# A minibinder for a cytochrome c-type biogenesis protein

The target was the cytochrome c-type biogenesis protein H Ig-like domain-containing protein from Burkholderiales.

Target sequence: MARELQGALVEARERAGQPTQPAATEPSTGTAANGAGSSIQGRVTLADKVKALASPEDTVFVFARPMQGSKAPLAVLRKQVKDLPFDFMLDDSLAMSPAMSLSTAHEVQVGARISKSGNPMPQPGDLQGLTATVTVGAKDVRVEIGETVR

Starting minibinder: NAQEEIFMMYLEGFSLEDVEEEFRLLRRGYRRMARAGELSRELRRIFRRMLRRMRRLIRRKIRERLAQ

Here is the predicted structure of the unmutated complex.
């Protein structure tokens, strides 16, 4: 039982650091023009050669995975095959973890995967497309779903 | 909170060793944010819950390995 006595019992004291203004509905500010480090924008398409393998109601996961550190994605967006092709934005509102988000990364791999099971973990028979390395802040990332997961 | 559920579903598919590494990374992030004064009451509650869930998953994966 390697870790039962650790970690989760260690508590950091909460600090009252709430902003005085509830501006959470404004994800960007107009004062600085360098939001490039916090989001990824692009488009997902479905390759003709695999279209017959996909059902309209199947889930599409769009995700960004860090090039180093965590094996889990930093952000995940859920759509359906019937929405394809679609534009997307990944940002910290889609973060998987409060401590690990696109704001904490420099380079990621972006991917899109059609899941028959709805399981966000890749399963044999799912369809996917993966990019090469993408710098966080990129705005025209193209992801084509065209490969079968083995 | 849909994102937390997706995260946990990813971890279900990881090896024991990989879940253990993800646990260490999350705990390190939690401790870092605590030292920096960046933890609201809500964030602390979220971190505690996620770490508890991951510890349960780790225990389950240990049991499964021992039962092989």
């Amino acid at each position: 039982m390697a870790r039962e006595l650790q970690g989760a019992l260690v508590e950091a004291r909460e600090r009252a650091g709430q902003p005085t203004q509830p501006a959470a509905t404004e994800p960007s500010t107009g004062t600085a023009a360098n939001g490039a480090g916090s989001s990824i924008q692009g488009r997902v398409t479905l390759a003709d050669k695999v279209k017959a393998l996909a059902s309209p109601e199947d889930t599409v996961f769009v995700f960004a995975r860090p090039m180093q550190g965590s094996k889990a994605p930093l952000a995940v967006l859920r759509k359906q095959v019937k929405d394809l092709p679609f534009d997307f934005m990944l940002d910290d509102s889609l973060a998987m973890s409060p401590a690990m988000s696109l704001s904490t990364a420099h380079e990621v791999q972006v991917g899109a995967r059609i899941s028959k099971s709805g399981n966000p973990m890749p399963q044999p028979g799912d369809l996917q497309g993966l990019t090469a390395t993408v710098t966080v802040g990129a705005k025209d990332v193209r992801v084509e779903i065209g490969e079968t997961v083995r | 909170n849909a994102q937390e559920e997706i995260f946990m579903m990813y971890l279900e598919g990881f090896s024991l060793e990989d879940v253990e590494e993800e646990f260490r990374l999350l705990r390190r992030g939690y401790r870092r944010m605590a030292r920096a004064g960046e933890l609201s009451r809500e964030l602390r509650r979220i971190f505690r819950r996620m770490l508890r869930r991951m510890r349960r998953l780790i225990r389950r994966k240990i049991r499964e390995r021992l039962a092989q």

Every structure and binding effect described here was computed, and none was measured.

## The Ser70–Lys71 loop and the binder's periphery

The first mutant carried Ala2→Glu, Glu22→Asp and Ile46→Thr, and its predicted binding was essentially unchanged. The binder's Glu22 had hydrogen-bonded to target Ser70 and the backbone of Lys71, whereas the shorter Asp kept only the Ser70 bond. Glu2 gained a salt bridge to target Arg78, and Thr46 lay against target Pro98 as Ile had. Gains may have offset losses, and the starting design remained the incumbent, the best design so far.

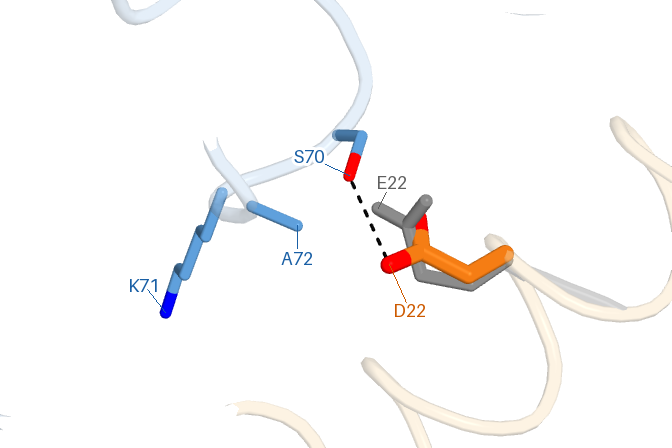
Glu22→Asp beside target Ser70, Lys71 and Ala72, with the old side chain gray, the new one orange and target residues blue. In every panel, a dashed line is a polar contact in that particular model; some don't hold up in repeat predictions, and the text doesn't count them.

Gly37→Ser, Glu42→Tyr and Ile62→Val were together predicted to be tolerated, with no advantage. None of these binder positions made steady contact with the target before or after, which probably explains the indifference. They were not carried forward.

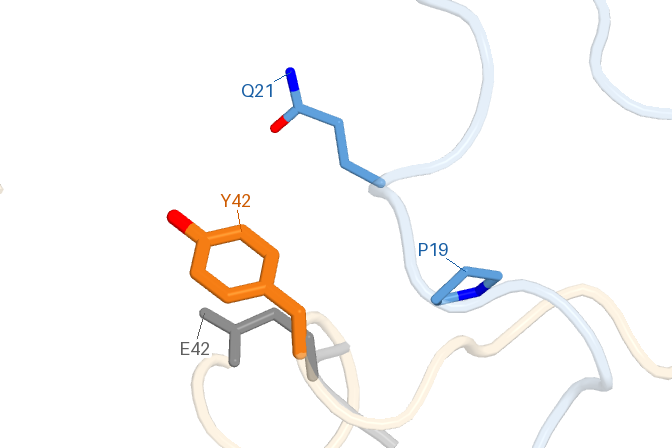
Glu42→Tyr, with target Pro19 and Gln21.

With Gly13→Arg and Gly29→Ser, predicted affinity fell. The glycines had only grazed the target, while Arg13 rested on target Met121 and Ser29 on target Ala99. The binder shifted, and its Phe47 lost contact with Ala99. Filling the space left by a glycine may have disturbed the fit, though the contacts gave no clear cause.

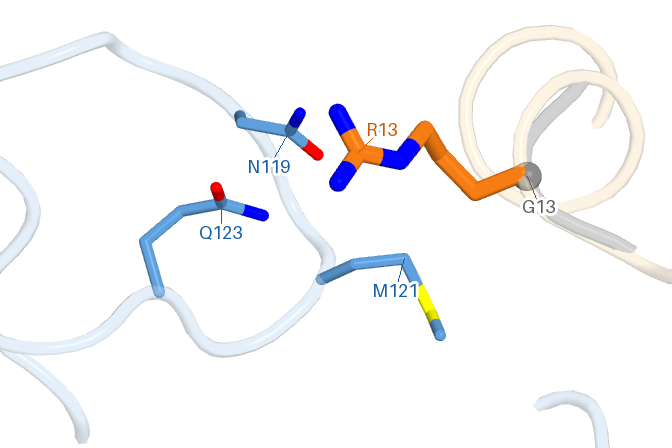
Gly13→Arg near target Asn119, Met121 and Gln123.

The mutant with Leu39→Ala and Arg55→His was, by the model, about as likely to bind as the incumbent. Neither position engaged the target steadily in either form, and the starting design was kept.

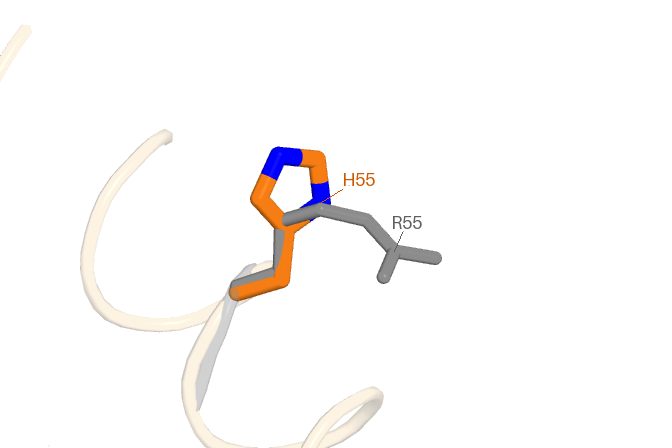
Arg55→His, with no target residue near enough to draw.

## Around Pro98 and Ala99

Asn1→Ser with Met33→Ala was predicted to be advantageous, and this mutant became the incumbent. Binder position 1 had no lasting contact either way. Met33 had leaned on target Ala99, a contact that Ala gave up, but the binder shifted and its Leu26 met target Pro98. Removing a long side chain may have let the second helix settle better against this loop, although neither substitution was tested alone. Both were carried forward.

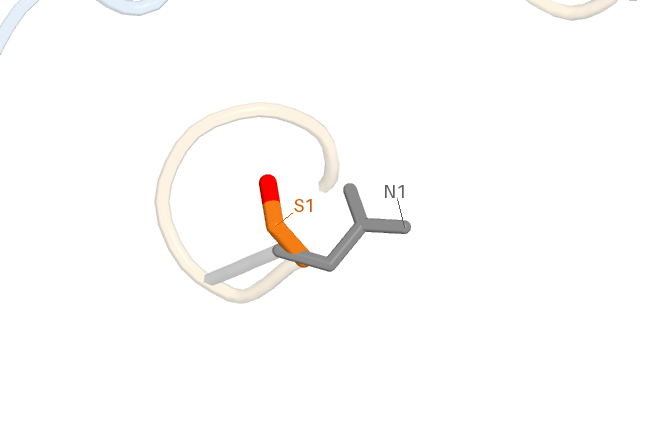
Asn1→Ser, with no target residue within drawing range.

Next came Phe14→Ala, Leu43→Asp and Phe47→Tyr, and predicted binding was weaker. The binder's Phe14 had covered target Lys71, Ala72 and Met121, while Ala merely brushed Met121. Asp43 lost the faint contact that Leu had made with target Pro98, and Tyr47 kept Pro98 but not Ala99. The missing ring at position 14 was a plausible cause, since a methyl group buries far less surface, but the new charge at position 43 could also have contributed.

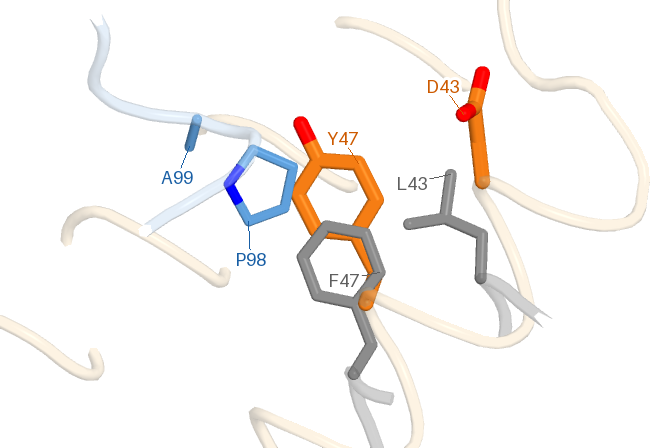
Phe47→Tyr and Leu43→Asp, with target Pro98 and Ala99.

## The Val76, Met96 and Pro120 patch

The mutant combining Ile6→Phe and Met50→Leu was predicted to bind far worse. Ile6 had touched target Val76, Arg78, Met96 and Pro120; Phe exchanged Arg78 for target Phe61. As the binder moved, its Gln3 stopped packing against target Leu94, its Tyr10 left Met96 and its Leu26 left Pro98. Leu50 also lost the contact that Met had made with Pro98. The ring may have been too bulky for the patch, or branched Leu a poor stand-in for flexible Met.

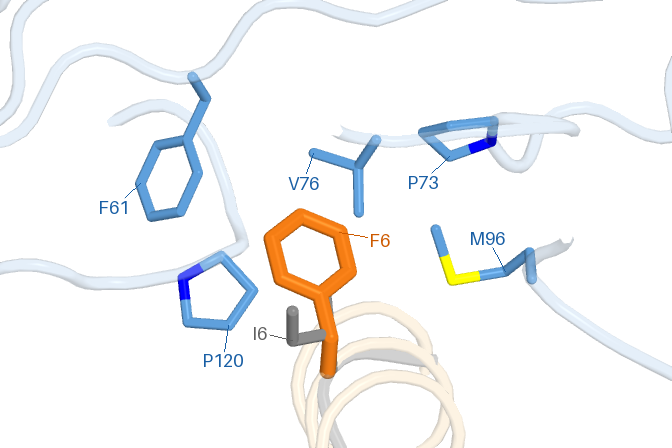
Ile6→Phe among target Phe61, Pro73, Val76, Met96 and Pro120.

Predicted affinity fell sharply with Gln3→Glu and Tyr10→Leu. Gln3 had hydrogen-bonded to the target backbone at Val76 and Leu94. Glu lost both bonds and turned to the backbone of target Ala2. An amide can donate hydrogen bonds as well as accept them, while a charged carboxylate can only accept, which may explain the switch. Leu10 gained target Ala72 but gave up Val76, Met96 and the tyrosine's hydrogen bond to the Pro120 backbone. Either substitution could have accounted for the drop.

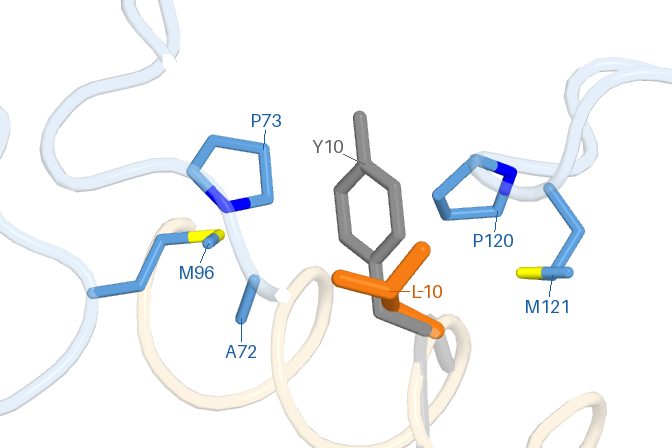
Tyr10→Leu, with target Ala72, Pro73, Met96, Pro120 and Met121.

Met9→Gln, Tyr10→Phe and Glu22→Asp made the binder much less likely to bind, by the model. Gln9 stayed on target Pro120, but Phe10, having no hydroxyl, lost the bond to that residue's backbone, along with packing on target Val76 and Met96. Asp22 again missed the target's Lys71 backbone, and binder Leu26 and Met50 slipped off target Pro98. Because Asp22 had been tolerated in the first mutant, suspicion fell on the two first-helix substitutions, especially Phe10, although the earlier companions of Asp22 may have masked a cost.

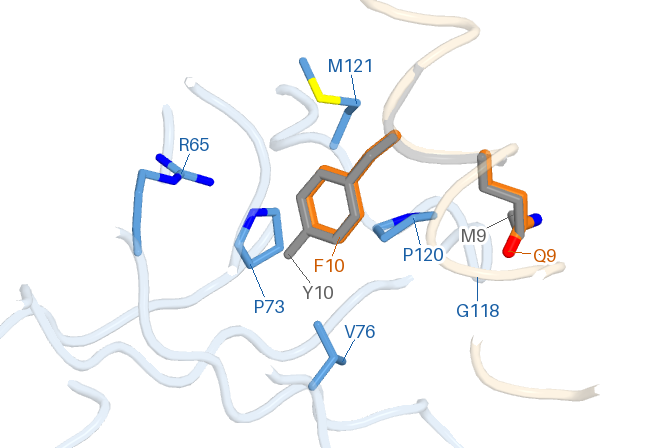
Tyr10→Phe and Met9→Gln, with target residues including Pro73, Val76, Pro120 and Met121.

## The loops bearing Pro98 and Ser70

Leu25→Gln, Ile46→Phe and Met50→Glu were predicted to be severely damaging. Gln25 kept the leucine's contact with target Met100 but lost Ser70, and Phe46 still rested on target Pro98. Glu50, unlike Met, found no steady partner. A proline ring offers a carboxylate nothing to pair with, so the charge was probably ill suited here, though its effect could not be separated from those of the other two substitutions.

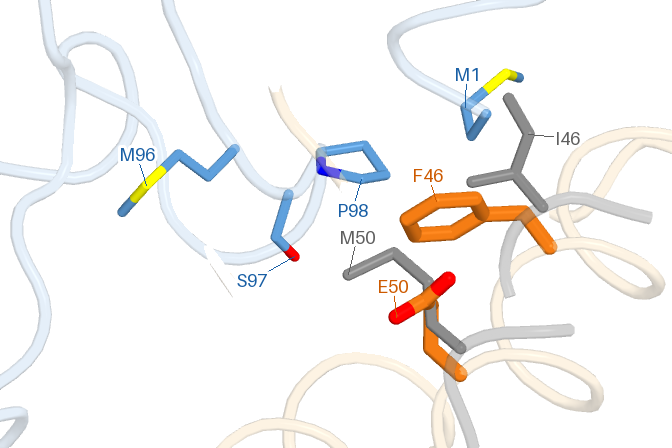
Ile46→Phe and Met50→Glu near target Met96, Ser97 and Pro98.

For Glu4→Thr, Phe14→Ile and Glu22→Asp, predicted binding was much weaker. The mutant could not be placed reliably on the target, so only the old contacts offered clues. Glu4 had just skimmed target Met96, whereas Phe14 and Glu22 had both held the target's Ser70–Ala72 stretch. Shrinking two side chains on the same loop may have removed too much support at once.

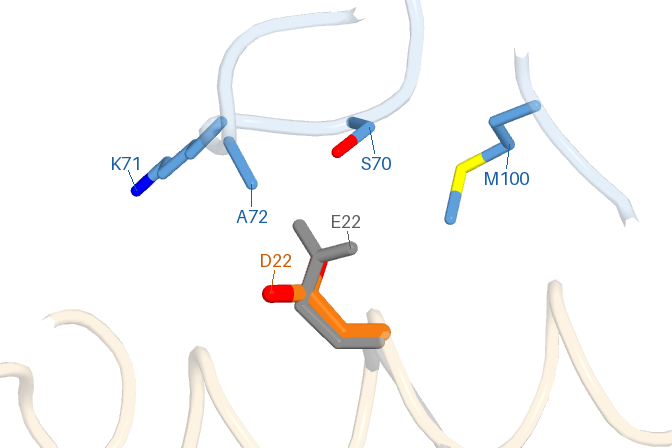
Glu22→Asp, with the mutant laid onto the incumbent's pose beside target Ser70, Lys71, Ala72 and Met100.

The mutant with Phe7→Tyr, Glu22→Trp and Leu25→Arg was predicted to bind much worse. Tyr7 left target Ala72 and formed hydrogen bonds to the backbone of Leu94 and Met96. Trp22 spread over target Ala72, Pro73, Met96 and Met100, but the glutamate's bonds to Ser70 and Lys71 were gone. Arg25 also lost Ser70, and binder Ile6 and Tyr10 came away from target Met96. The new contacts apparently did not repay the loss of the old arrangement.

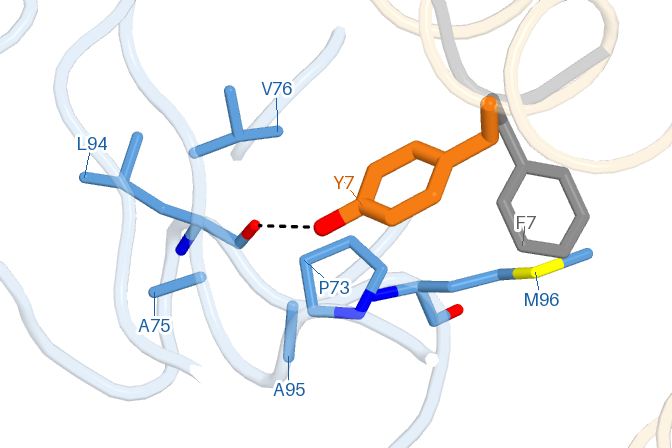
Phe7→Tyr, with target residues including Val76, Leu94, Ala95 and Met96.

With Phe47→Met and Met50→Ile, predicted affinity fell steeply. Met47 preserved the ring's contacts with target Pro98 and Ala99, but Ile50 left Pro98 and only grazed target Met96 and Ser97. Binder Leu26 moved from Pro98 to Met100, and Tyr10 lost target Met96. Leu, Glu and Ile at position 50 had now each lost Pro98 in a much poorer mutant. This suggested a need for the long, unbranched, nonpolar chain of Met, although it was never replaced alone.

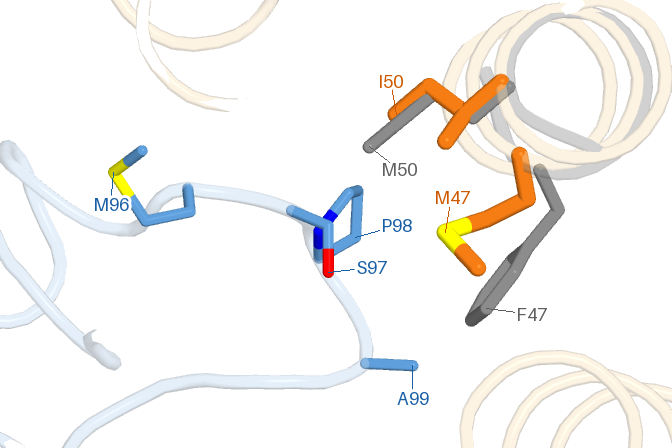
Phe47→Met and Met50→Ile along target Met96, Ser97, Pro98 and Ala99.

## Val76 and the loops at Gly69 and Ala99

Ile6→Leu, Glu21→Phe and Glu38→Leu gave stronger predicted binding, and all three passed into a new incumbent. Leu6 retained target Val76, Met96 and Pro120 while releasing Arg78. Glu21 had made no steady contact, but Phe lay against target Gly69 and Ser70, small residues that leave backbone accessible to a flat ring. Binder position 38 remained without a partner. The added packing, gained without displacing the binder, was a plausible explanation, but Phe21 was not tested on its own.

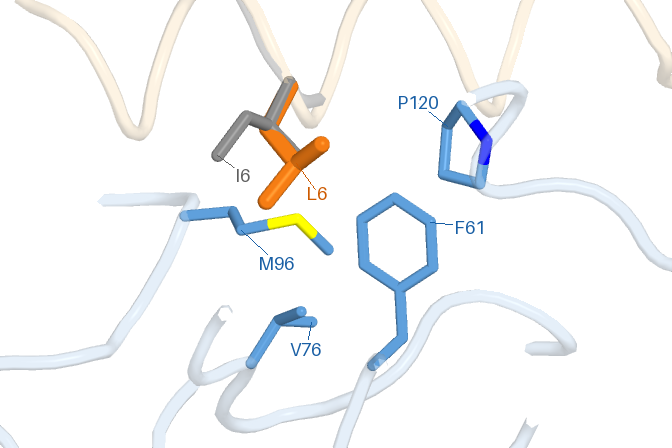
Ile6→Leu, with target Phe61, Val76, Met96 and Pro120.

The pair Asp18→Gln and Glu22→Met was predicted to be highly damaging. No dependable bound arrangement emerged. In the incumbent, Asp18 had formed a salt bridge with target Lys71, and Glu22 had hydrogen-bonded to Ser70 and the Lys71 backbone. Neutral Gln cannot form a salt bridge and Met is a poor hydrogen-bond partner, so the binder probably lost its polar hold on this loop.

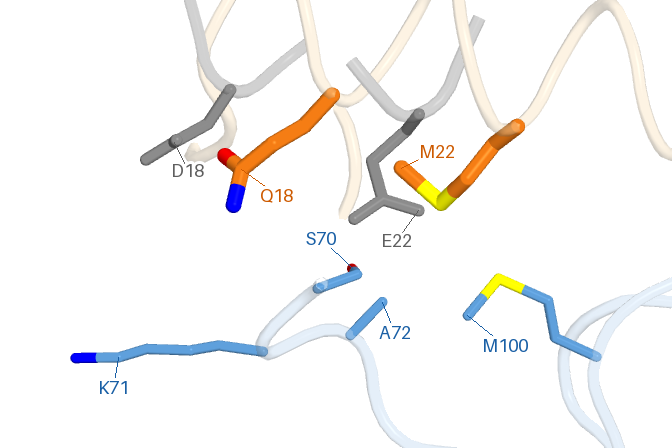
Glu22→Met and Asp18→Gln, with target Ser70, Lys71, Ala72 and Met100.

Gly29→Ser with Phe47→Tyr left predicted binding about level, and the incumbent stayed. Ser29 settled against target Ala99, which Gly had hardly reached, while Tyr47 let go of Ala99 and kept Pro98. Each substitution had appeared earlier in a mutant with weaker predicted binding. Their tolerance here pointed toward their former companions, Arg13 in one case and Ala14 or Asp43 in the other, although the surrounding sequence had since changed.

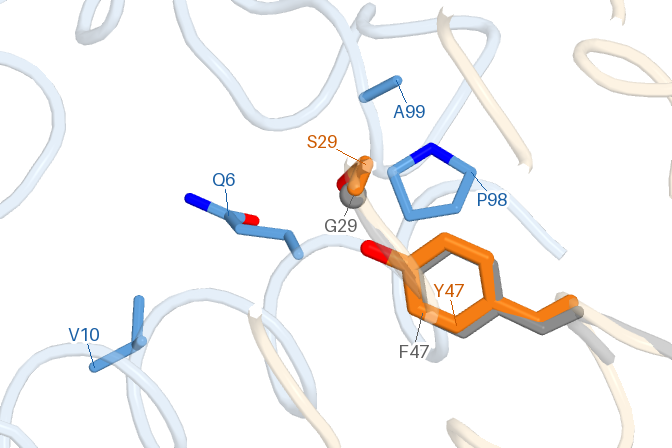
Phe47→Tyr and Gly29→Ser, with target Gln6, Val10, Pro98 and Ala99.

## The whole interface

The best design overall carried Asn1→Ser, Ile6→Leu, Glu21→Phe, Met33→Ala and Glu38→Leu. It was predicted to bind better than the start, with a confidently modelled interface.

Final sequence: SAQEELFMMYLEGFSLEDVEFEFRLLRRGYRRAARAGLLSRELRRIFRRMLRRMRRLIRRKIRERLAQ

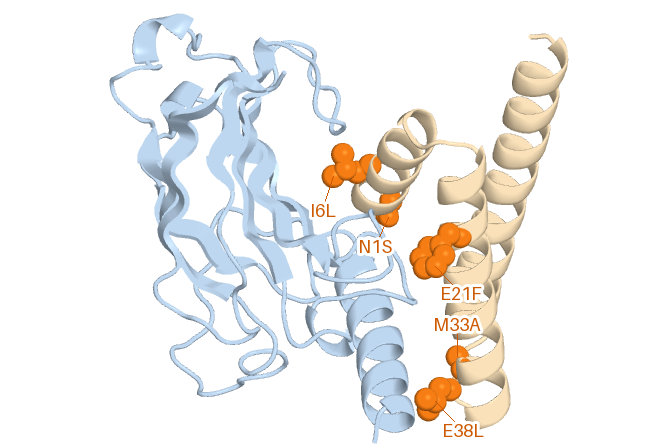
The final complex, with the target pale blue, the binder pale orange and side chains that differ from the start as orange spheres.

On the binder's first helix, the predictions favored Gln3 for hydrogen bonds to the target backbone at Val76 and Leu94, and a medium aliphatic residue, Leu or Ile, at position 6. Binder Phe7, Met9, Tyr10 and the nearby Phe14 covered the largely nonpolar surface formed by target Ala72, Pro73, Met96, Pro120 and Met121. Tyr10's hydrogen bond was not seen in the final model, so its broad packing may have mattered as much as its hydroxyl.

At the target's Gly69–Lys71 loop, the predictions favored the binder's acidic Asp18 and Glu22, with room for a ring at position 21. Around target Pro98, Ala99 and Met100, they favored nonpolar cover from binder Leu25, Leu26, Ile46, Phe47 and Met50, with a small residue at position 33. Thr46 and Tyr47 were each tolerated in one combination.

The predictions argued against removing both acids, shrinking the rings at binder positions 10 and 14, replacing Gln3 or Met50, and adding bulk at positions 6, 13 or 22. These warnings all came from combined substitutions, so they are inferences. Added contacts looked most useful when the existing polar and nonpolar anchors stayed in place.